Researcher: The target is a bacterial RelE/ParE family toxin from a type II toxin-antitoxin system: MAEVSIRFHPLAAEEAEAARSWYFQRNASLSDAFLQELDVAVRNIAEGPERWPSFHSRFRRYLLRRFPFSVVYRSKGAVIEVLAVAHHRRKPGYWRDR

The starting antibody Fv, numbered sequentially along each chain (H: heavy, L: light, target residues unprefixed), is: VH: QVQLQESGPGLVKPSETLSLTCTVSGGKINYEIEYWTWIRQSPGKGLEWIGHITYSGSTNYNPSLKSRLTISIDTSKTQFSLKLSSVTAADTAIYYCVRSFNAYSYLIWGQGTMVTVSS VL: DIQMTQSPSSLSASVGDRVTITCQASQDIDDYLNWYQQKPGKAPKLLIYDASNLHTGVPSRFSGSGSGTDFTFTISSLQPEDIATYFCQHIDDTRSAFGGGTKVEIK

The predicted pose of the binder on its target:
């Protein structure tokens, strides 16, 4: 099994925390469910980074099941870089220059 | 909102074990994507990374401290802890706990707690 | 093991001056370098991440540049509230290393 390291871009980390905080203020259980899905997403990406759909050429996208967010990532050597935790209403590709 | 608070004795005698706890509120510590980090700051060495732990118990330690260092996590109490054995005056510092999504950048810091190693 | 050499260790400047701080890594770290501001009695605060990107809410007078081993942090017009110690940091998923810090004071 190849050793795959996941790295969050700081803006992706900010997006994840902003979403978590927004859900927490609505309902603490939603906040927990969001983080749980994000955790599962990162694990699934790490286990098989090539399994998920290509997205804008060199990127790939993992859709969360119960939340309107996608984890956008790319390979950077032996590291998988999460470029965005992107709300589906955001402008497509806004993370491209990260 | 996630908040971090360091706690433990402010004074530790030389050769004893320094023991600190970081209590996490406003969230859980059940997710592998989160890194729970200890950092210290002293007049002589400035800021120094101590190490981190993830939910599963995976750790990375500063090599200069590794032989004396244990970081552990207690998910049921929403806490993680630091033990540093055989302390000397060089271990006198302000100790911070920090949370991040992996170790990319340190956005959420505790308030810091001063630990003095003195006879 | 990566060492960060930061200079100067301290500086004094007048309000409105351009302030420049440098940080050198012992080996190529790409652009994985952050800059922090720390005021007395407070935890460090992230200003710049990945060498050149402003963290949310950071004033535009702060900037960073560089890649590889040589990095620069700049305050374009020093303000009284910028009195602080500034640190560079390299970070990856297994370790982190800080520069020695630069204390910035007003003349």

Modeller: All structures here, and all verdicts on whether binding rises, falls or holds, are computed rather than measured.

Researcher: The first design combines L:Y32E and L:T94Y. L:Tyr32 lies against Arg7 and hydrogen-bonds to Lys76, while L:Thr94 has no lasting contact. Is this a better binder than the starting design?

Modeller: No, it is predicted to be poorer, so the start remains the running best. The complex is too uncertain to place either new side chain, which leaves the cause open.

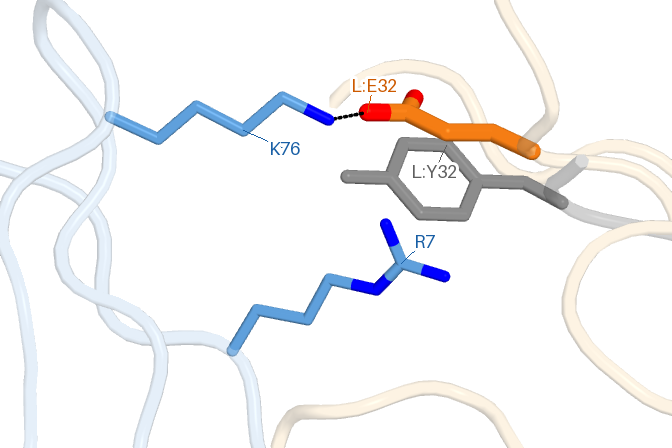
L:Y32E beside Arg7 and Lys76, with the old side chain gray, the new one orange and target residues blue. Here and below, any dashes link polar atoms that lie close in one sampled model; the discussion ignores those that don't recur across predictions.

Researcher: I only have budget for improvements. Does H:E34L with L:H55F qualify? H:Glu34 grazes Leu35, and L:His55 touches and hydrogen-bonds to Glu14.

Modeller: It qualifies; predicted binding goes up, and both mutations are kept. L:Phe55 rests on Glu14 without the hydrogen bond, and H:Leu34 makes no stable contact. In CDR-H3, H:Asn102 gains a backbone-to-backbone hydrogen bond with Phe8, and H:Ala103 also touches Phe8. That loop may sit better, though neither mutation can be credited alone.

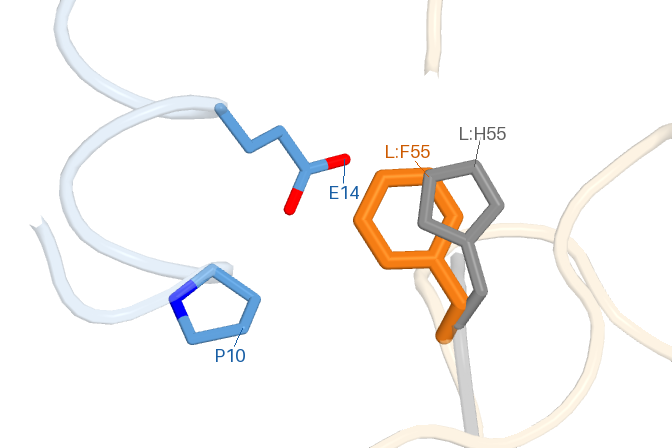
L:H55F with Pro10 and Glu14.

Researcher: H:Glu32 hydrogen-bonds to Asp39 through its backbone, and L:Tyr32 now only skims Lys76. What do H:E32N and L:Y32P do to binding?

Modeller: They strengthen it in the prediction, giving a new running best. H:Asn32 keeps the backbone bond, and L:Pro32 brushes Arg7. Proline might stiffen CDR-L1, or removing an acid near Asp39 might help, but the contacts don't explain the gain.

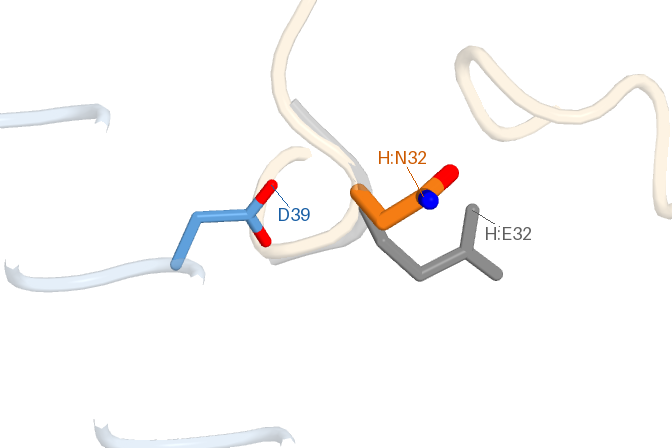
H:E32N with Asp39.

Researcher: Is binding impaired by L:P32F with L:F55L? The proline just reaches Arg7, and the phenylalanine in CDR-L2 covers Pro10, Leu11 and Glu14.

Modeller: Yes, the modelled loss is large. L:Phe32 finds no steady partner, and L:Leu55 keeps Pro10 and Leu11 but loses Glu14. New contacts elsewhere, including a salt bridge from L:Asp50 to Arg7, don't compensate. Covering this stretch of helix may take a ring, although losing the proline could also matter.

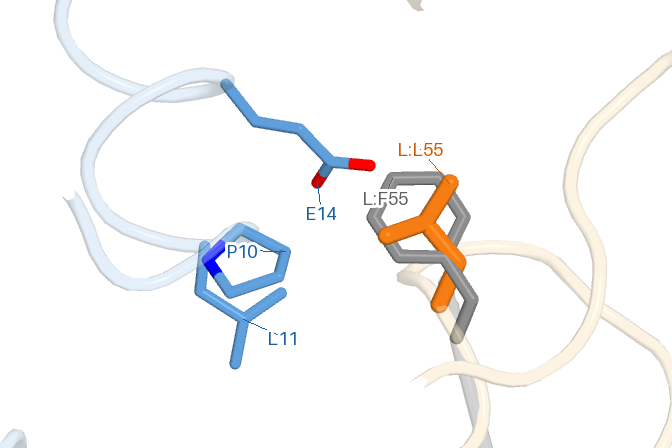
L:F55L with Pro10, Leu11 and Glu14.

Researcher: H:Tyr31 hydrogen-bonds to Asp32 and leans on Leu35 and Gln36, while H:Asn32 holds Asp39 by its backbone. Is H:Y31R with H:N32E worth synthesizing for tighter binding?

Modeller: No, it is expected to bind worse. H:Glu32 keeps the backbone bond. H:Arg31 forms a salt bridge with Asp32, bonds to its backbone and touches Leu35, Gln36 and Asp39. That looks attractive, but an exposed salt bridge may not repay the loss of a rigid ring, and the restored acid could share the blame.

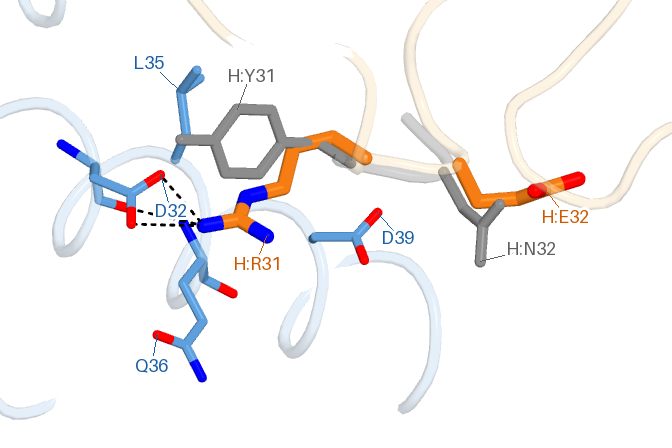
H:Y31R and H:N32E with Asp32, Leu35, Gln36 and Asp39.

Researcher: Next are H:N32R, at that same backbone link to Asp39, and H:I108K, where the CDR-H3 isoleucine sits against Glu17. Does this beat the running best?

Modeller: No, it comes out as a poorer binder in the prediction. H:Arg32 keeps the link and lies along Asp39 and Arg43, while H:Lys108 doesn't engage Glu17. H:Phe101 also loses Glu17, and the hydrogen bonds from H:Gly26 to Arg20 and H:Tyr31 to Asp32 disappear. Lost packing probably outweighs any attraction between the new charges and the nearby acids.

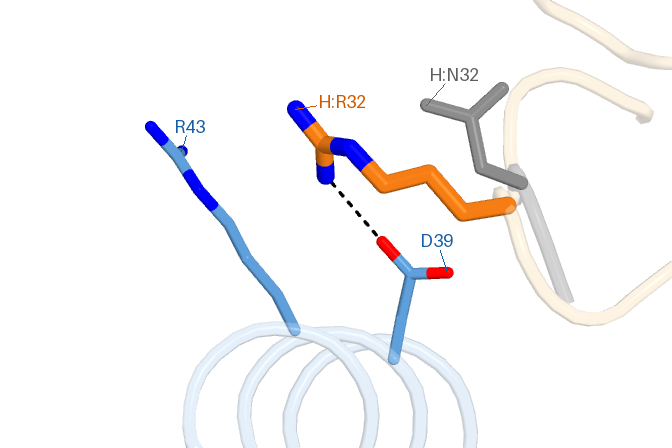
H:N32R with Asp39 and Arg43.

Researcher: Does H:Y31R with H:F101L earn a place in my budget? H:Tyr31 meets Asp32, Leu35 and Gln36, and H:Phe101 in CDR-H3 nestles among Phe8, Ala13, Ala16, Glu17 and Leu35.

Modeller: It doesn't; predicted binding drops sharply. H:Arg31 makes the same contacts as before, but H:Leu101 reaches only Ala13. The other H:Y31R design lost less, so I suspect leucine fails to fill this largely hydrophobic pocket between the target's strand and helices.

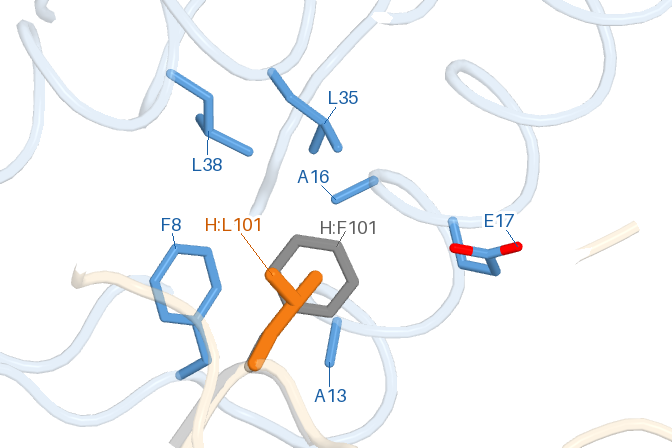
H:F101L with Phe8, Ala13, Ala16, Glu17, Leu35 and Leu38.

Researcher: What do L:D31N and L:D92S do? L:Asp31 is at the edge of Arg7's reach, and L:Asp92 has no regular contact.

Modeller: Nothing notable; computed binding holds steady, and the running best stays. L:Asn31 still grazes Arg7, and L:Ser92 stays clear of the target. Both charges appear dispensable, presumably because neither was in a firm salt bridge.

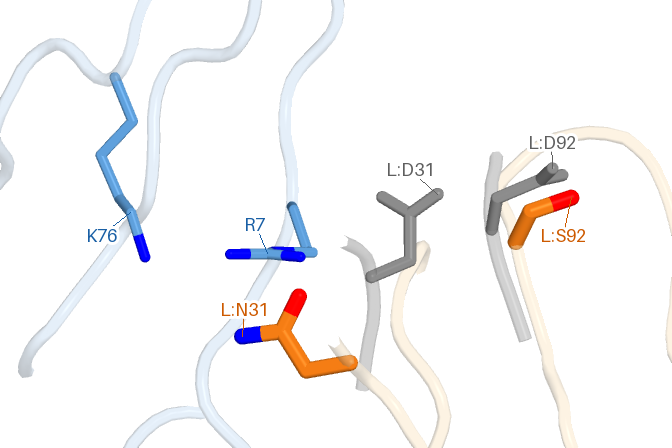
L:D31N and L:D92S with Arg7 and Lys76.

Researcher: Is binding impaired by H:I29H, L:F55Y and L:I91Y together? Neither isoleucine steadily touches the target, while L:Phe55 lies over Pro10, Leu11 and Glu14.

Modeller: Not at all; it is predicted to be enhanced, and these mutations all carry forward. L:Tyr55 packs against Leu11 and Glu14, while H:His29 and L:Tyr91 stay off the target. CDR-H1 rearranges: H:Lys28 trades its salt bridge with Asp32 for a hydrogen bond from its own backbone, H:Gly26 releases Arg20, and H:Tyr31 now bonds to Asp32's backbone and touches Asp39. The benefit may be indirect, through loop shape, and can't be assigned to one mutation.

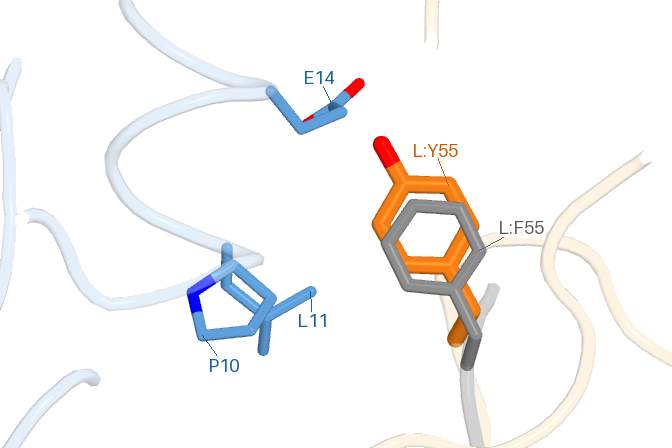
L:F55Y with Pro10, Leu11 and Glu14.

Researcher: H:Ile33 fits against Leu38, Asp39 and Val42, with a backbone hydrogen bond to Asp39. L:Asp93 forms a salt bridge with Arg7. Should I synthesize H:I33L with L:D93Y?

Modeller: No, it is expected to bind far worse. H:Leu33 loses Val42 but keeps the rest. L:Tyr93 gives up the salt bridge and lies on Ser5 and Val79, and H:Tyr104 loses its hold on Arg7, Phe8 and Pro10. Both the helix contact and the grip on the strand seem to suffer.

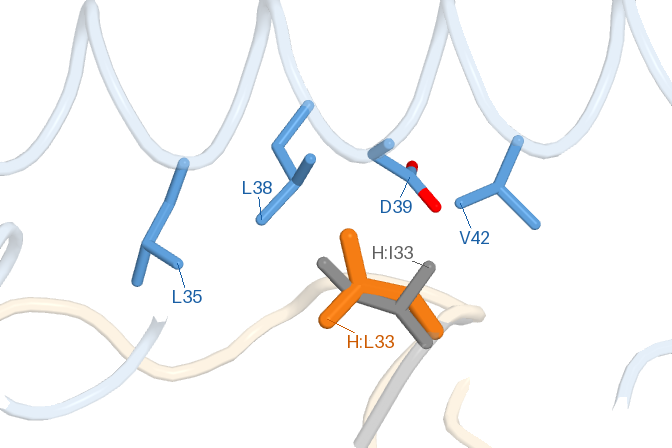
H:I33L with Leu35, Leu38, Asp39 and Val42.

Researcher: Suppose H:I33L is paired with H:G27Y instead. H:Ile33 has those same contacts, and H:Gly27 lightly touches Phe24 and Asp32. Is that better than the running best?

Modeller: No, it is a much poorer binder by prediction. H:Tyr27 reaches Arg20 and Leu35, but H:Leu33 again misses Val42, and the salt bridge from L:Asp93 to Arg7 goes. The repeat suggests that isoleucine's shape matters, though leucine never appears alone, and replacing glycine may strain the loop.

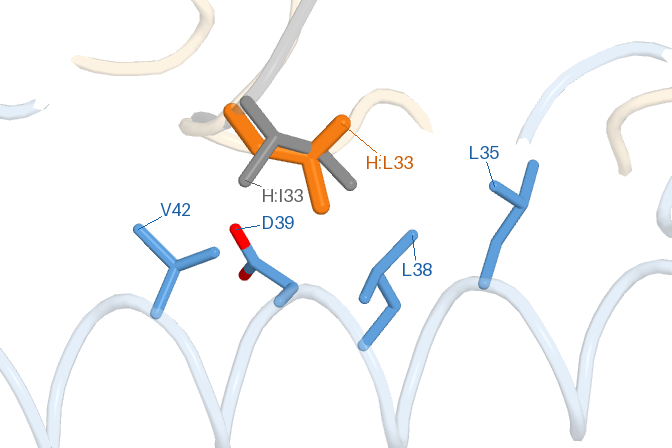
H:I33L with Leu35, Leu38, Asp39 and Val42.

Researcher: Would H:G27S with H:R99K qualify as an improvement? The glycine skims Phe24 and Asp32, and H:Arg99 forms a salt bridge with Glu17 while sitting near the like-charged Arg20.

Modeller: It wouldn't; modelled binding falls steeply. Neither new residue holds a contact, and H:Lys28 no longer packs against Asp32. Lysine keeps the charge but apparently lacks the reach and geometry of arginine's guanidinium group. Position 27 may also need glycine's flexibility.

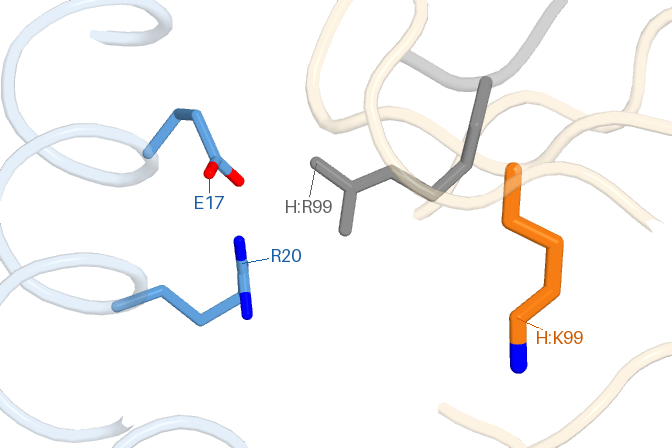
H:R99K with Glu17 and Arg20.

Researcher: What happens with H:K28L, H:Y31R and H:N32R? H:Lys28 touches and hydrogen-bonds to Asp32, H:Tyr31 spans Asp32, Leu35, Gln36 and Asp39, and H:Asn32 has its backbone bond to Asp39.

Modeller: They greatly weaken predicted binding. H:Leu28 disengages, H:Arg31 touches only Asp39, and H:Arg32 keeps the backbone bond but sits near the positive Arg43. CDR-H1 loses much of its hold on the helix, and repulsion may add to the cost.

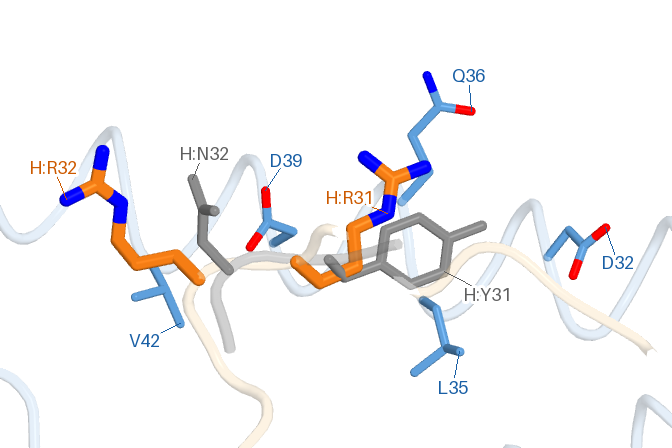
H:Y31R and H:N32R with Asp32, Leu35, Gln36, Asp39 and Val42.

Researcher: Is binding impaired by H:I33V with L:D93N? The isoleucine contacts Leu38, Asp39 and Val42, and the aspartate pairs with Arg7.

Modeller: Yes, impaired in the prediction, though less than with either H:I33L design. H:Val33 keeps the backbone bond and touches Phe8 and Leu38, but not Val42. L:Asn93 merely brushes Val79, and H:Tyr104 again lets go of Arg7, Phe8 and Pro10. That happens with both replacements of L:Asp93, so its salt bridge may help organize this region.

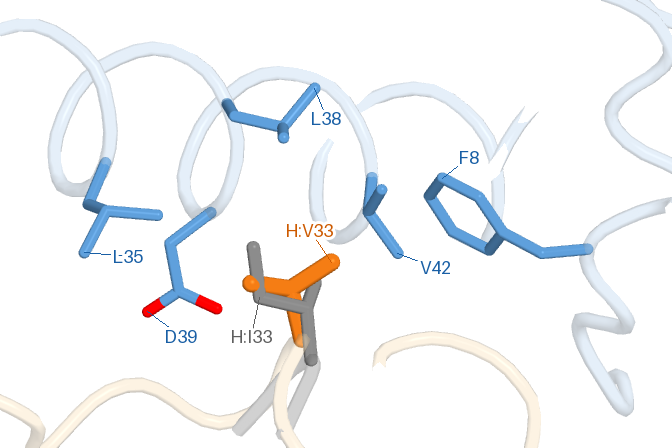
H:I33V with Phe8, Leu35, Leu38, Asp39 and Val42.

Researcher: Is H:N32E with H:F101Y worth making? H:Asn32 binds Asp39 through its backbone, and H:Phe101 occupies the pocket of Phe8, Ala13, Ala16, Glu17 and Leu35.

Modeller: Yes, likely worth it: predicted binding improves, and this becomes the running best. H:Tyr101 keeps all the ring's contacts and adds a hydrogen bond to Glu17, while H:Glu32 keeps the backbone bond. The hydroxyl is the plausible source, although it isn't isolated. Glutamate's return also suggests that asparagine was not essential to the earlier gain.

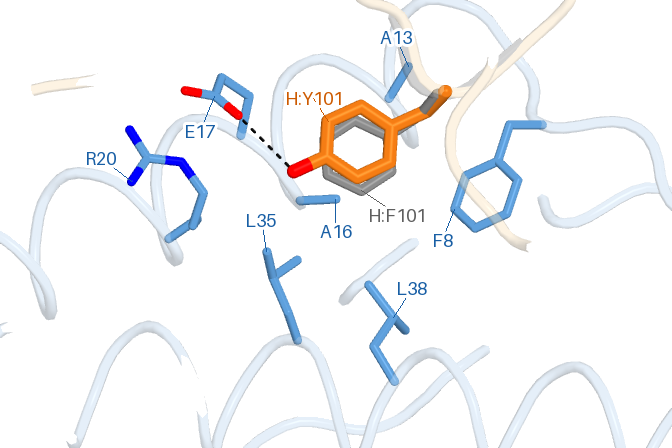
H:F101Y with Phe8, Ala13, Ala16, Glu17, Arg20, Leu35 and Leu38.

Researcher: H:Tyr101 now fills that pocket and bonds to Glu17, and H:Asn102 hydrogen-bonds to the backbone of Phe8. Does H:Y101I with H:N102V make a better binder?

Modeller: No, a far poorer one is predicted. H:Ile101 touches only Ala16 and Glu17, H:Val102 packs against Phe8 without the hydrogen bond, and H:Tyr104 loses Arg7, Phe8 and Pro10. As with leucine, an aliphatic side chain seems unable to replace the ring, and valine's side chain cannot hydrogen-bond to the strand.

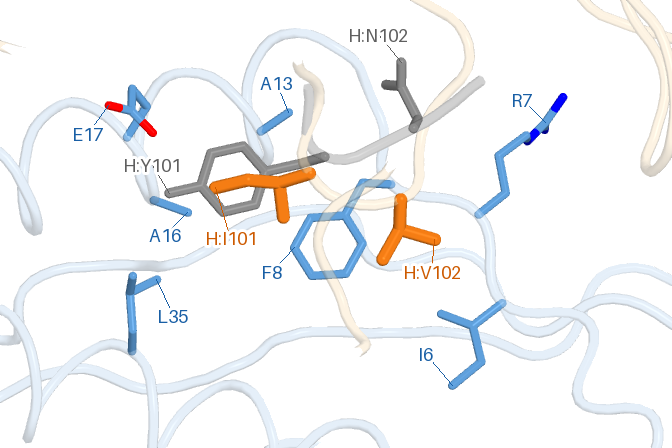
H:Y101I and H:N102V with Ile6, Arg7, Phe8, Ala13, Ala16, Glu17 and Leu35.

Researcher: Which design is best overall?

Modeller: The one produced by H:N32E and H:F101Y, which has a confidently modelled interface and is predicted to bind far better than the start. It carries H:I29H, H:E34L, H:F101Y, L:Y32P, L:H55Y and L:I91Y, with H:Glu32 restored: VH: QVQLQESGPGLVKPSETLSLTCTVSGGKHNYEILYWTWIRQSPGKGLEWIGHITYSGSTNYNPSLKSRLTISIDTSKTQFSLKLSSVTAADTAIYYCVRSYNAYSYLIWGQGTMVTVSS VL: DIQMTQSPSSLSASVGDRVTITCQASQDIDDPLNWYQQKPGKAPKLLIYDASNLYTGVPSRFSGSGSGTDFTFTISSLQPEDIATYFCQHYDDTRSAFGGGTKVEIK

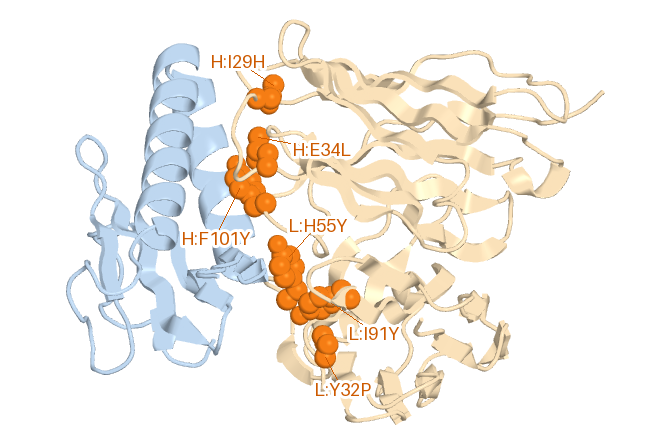
The final complex, with the target pale blue, the binder pale orange and side chains that differ from the start as orange spheres.

Researcher: What does this target want from a binder?

Modeller: The predictions favor an aromatic ring at H:101, preferably tyrosine, filling the pocket by Phe8 and Leu35 and bonding to Glu17. They favor H:Asn102 and H:Tyr104 along the backbone of Phe8, with salt bridges from H:Arg99 to Glu17 and L:Asp93 to Arg7. On the helix from Asp32 to Val42, they favor H:Lys28, H:Tyr31 and H:Ile33, with glycine kept at H:27. H:32 binds through its backbone and accepts glutamate or asparagine. L:55 suits an aromatic ring over Pro10, Leu11 and Glu14.

They disfavor aliphatic replacements for those rings, arginine at H:31 or H:32, and even conservative swaps at H:33, H:99 and L:93. Because the mutations came in groups, these preferences remain inferences, firmest where several designs agree.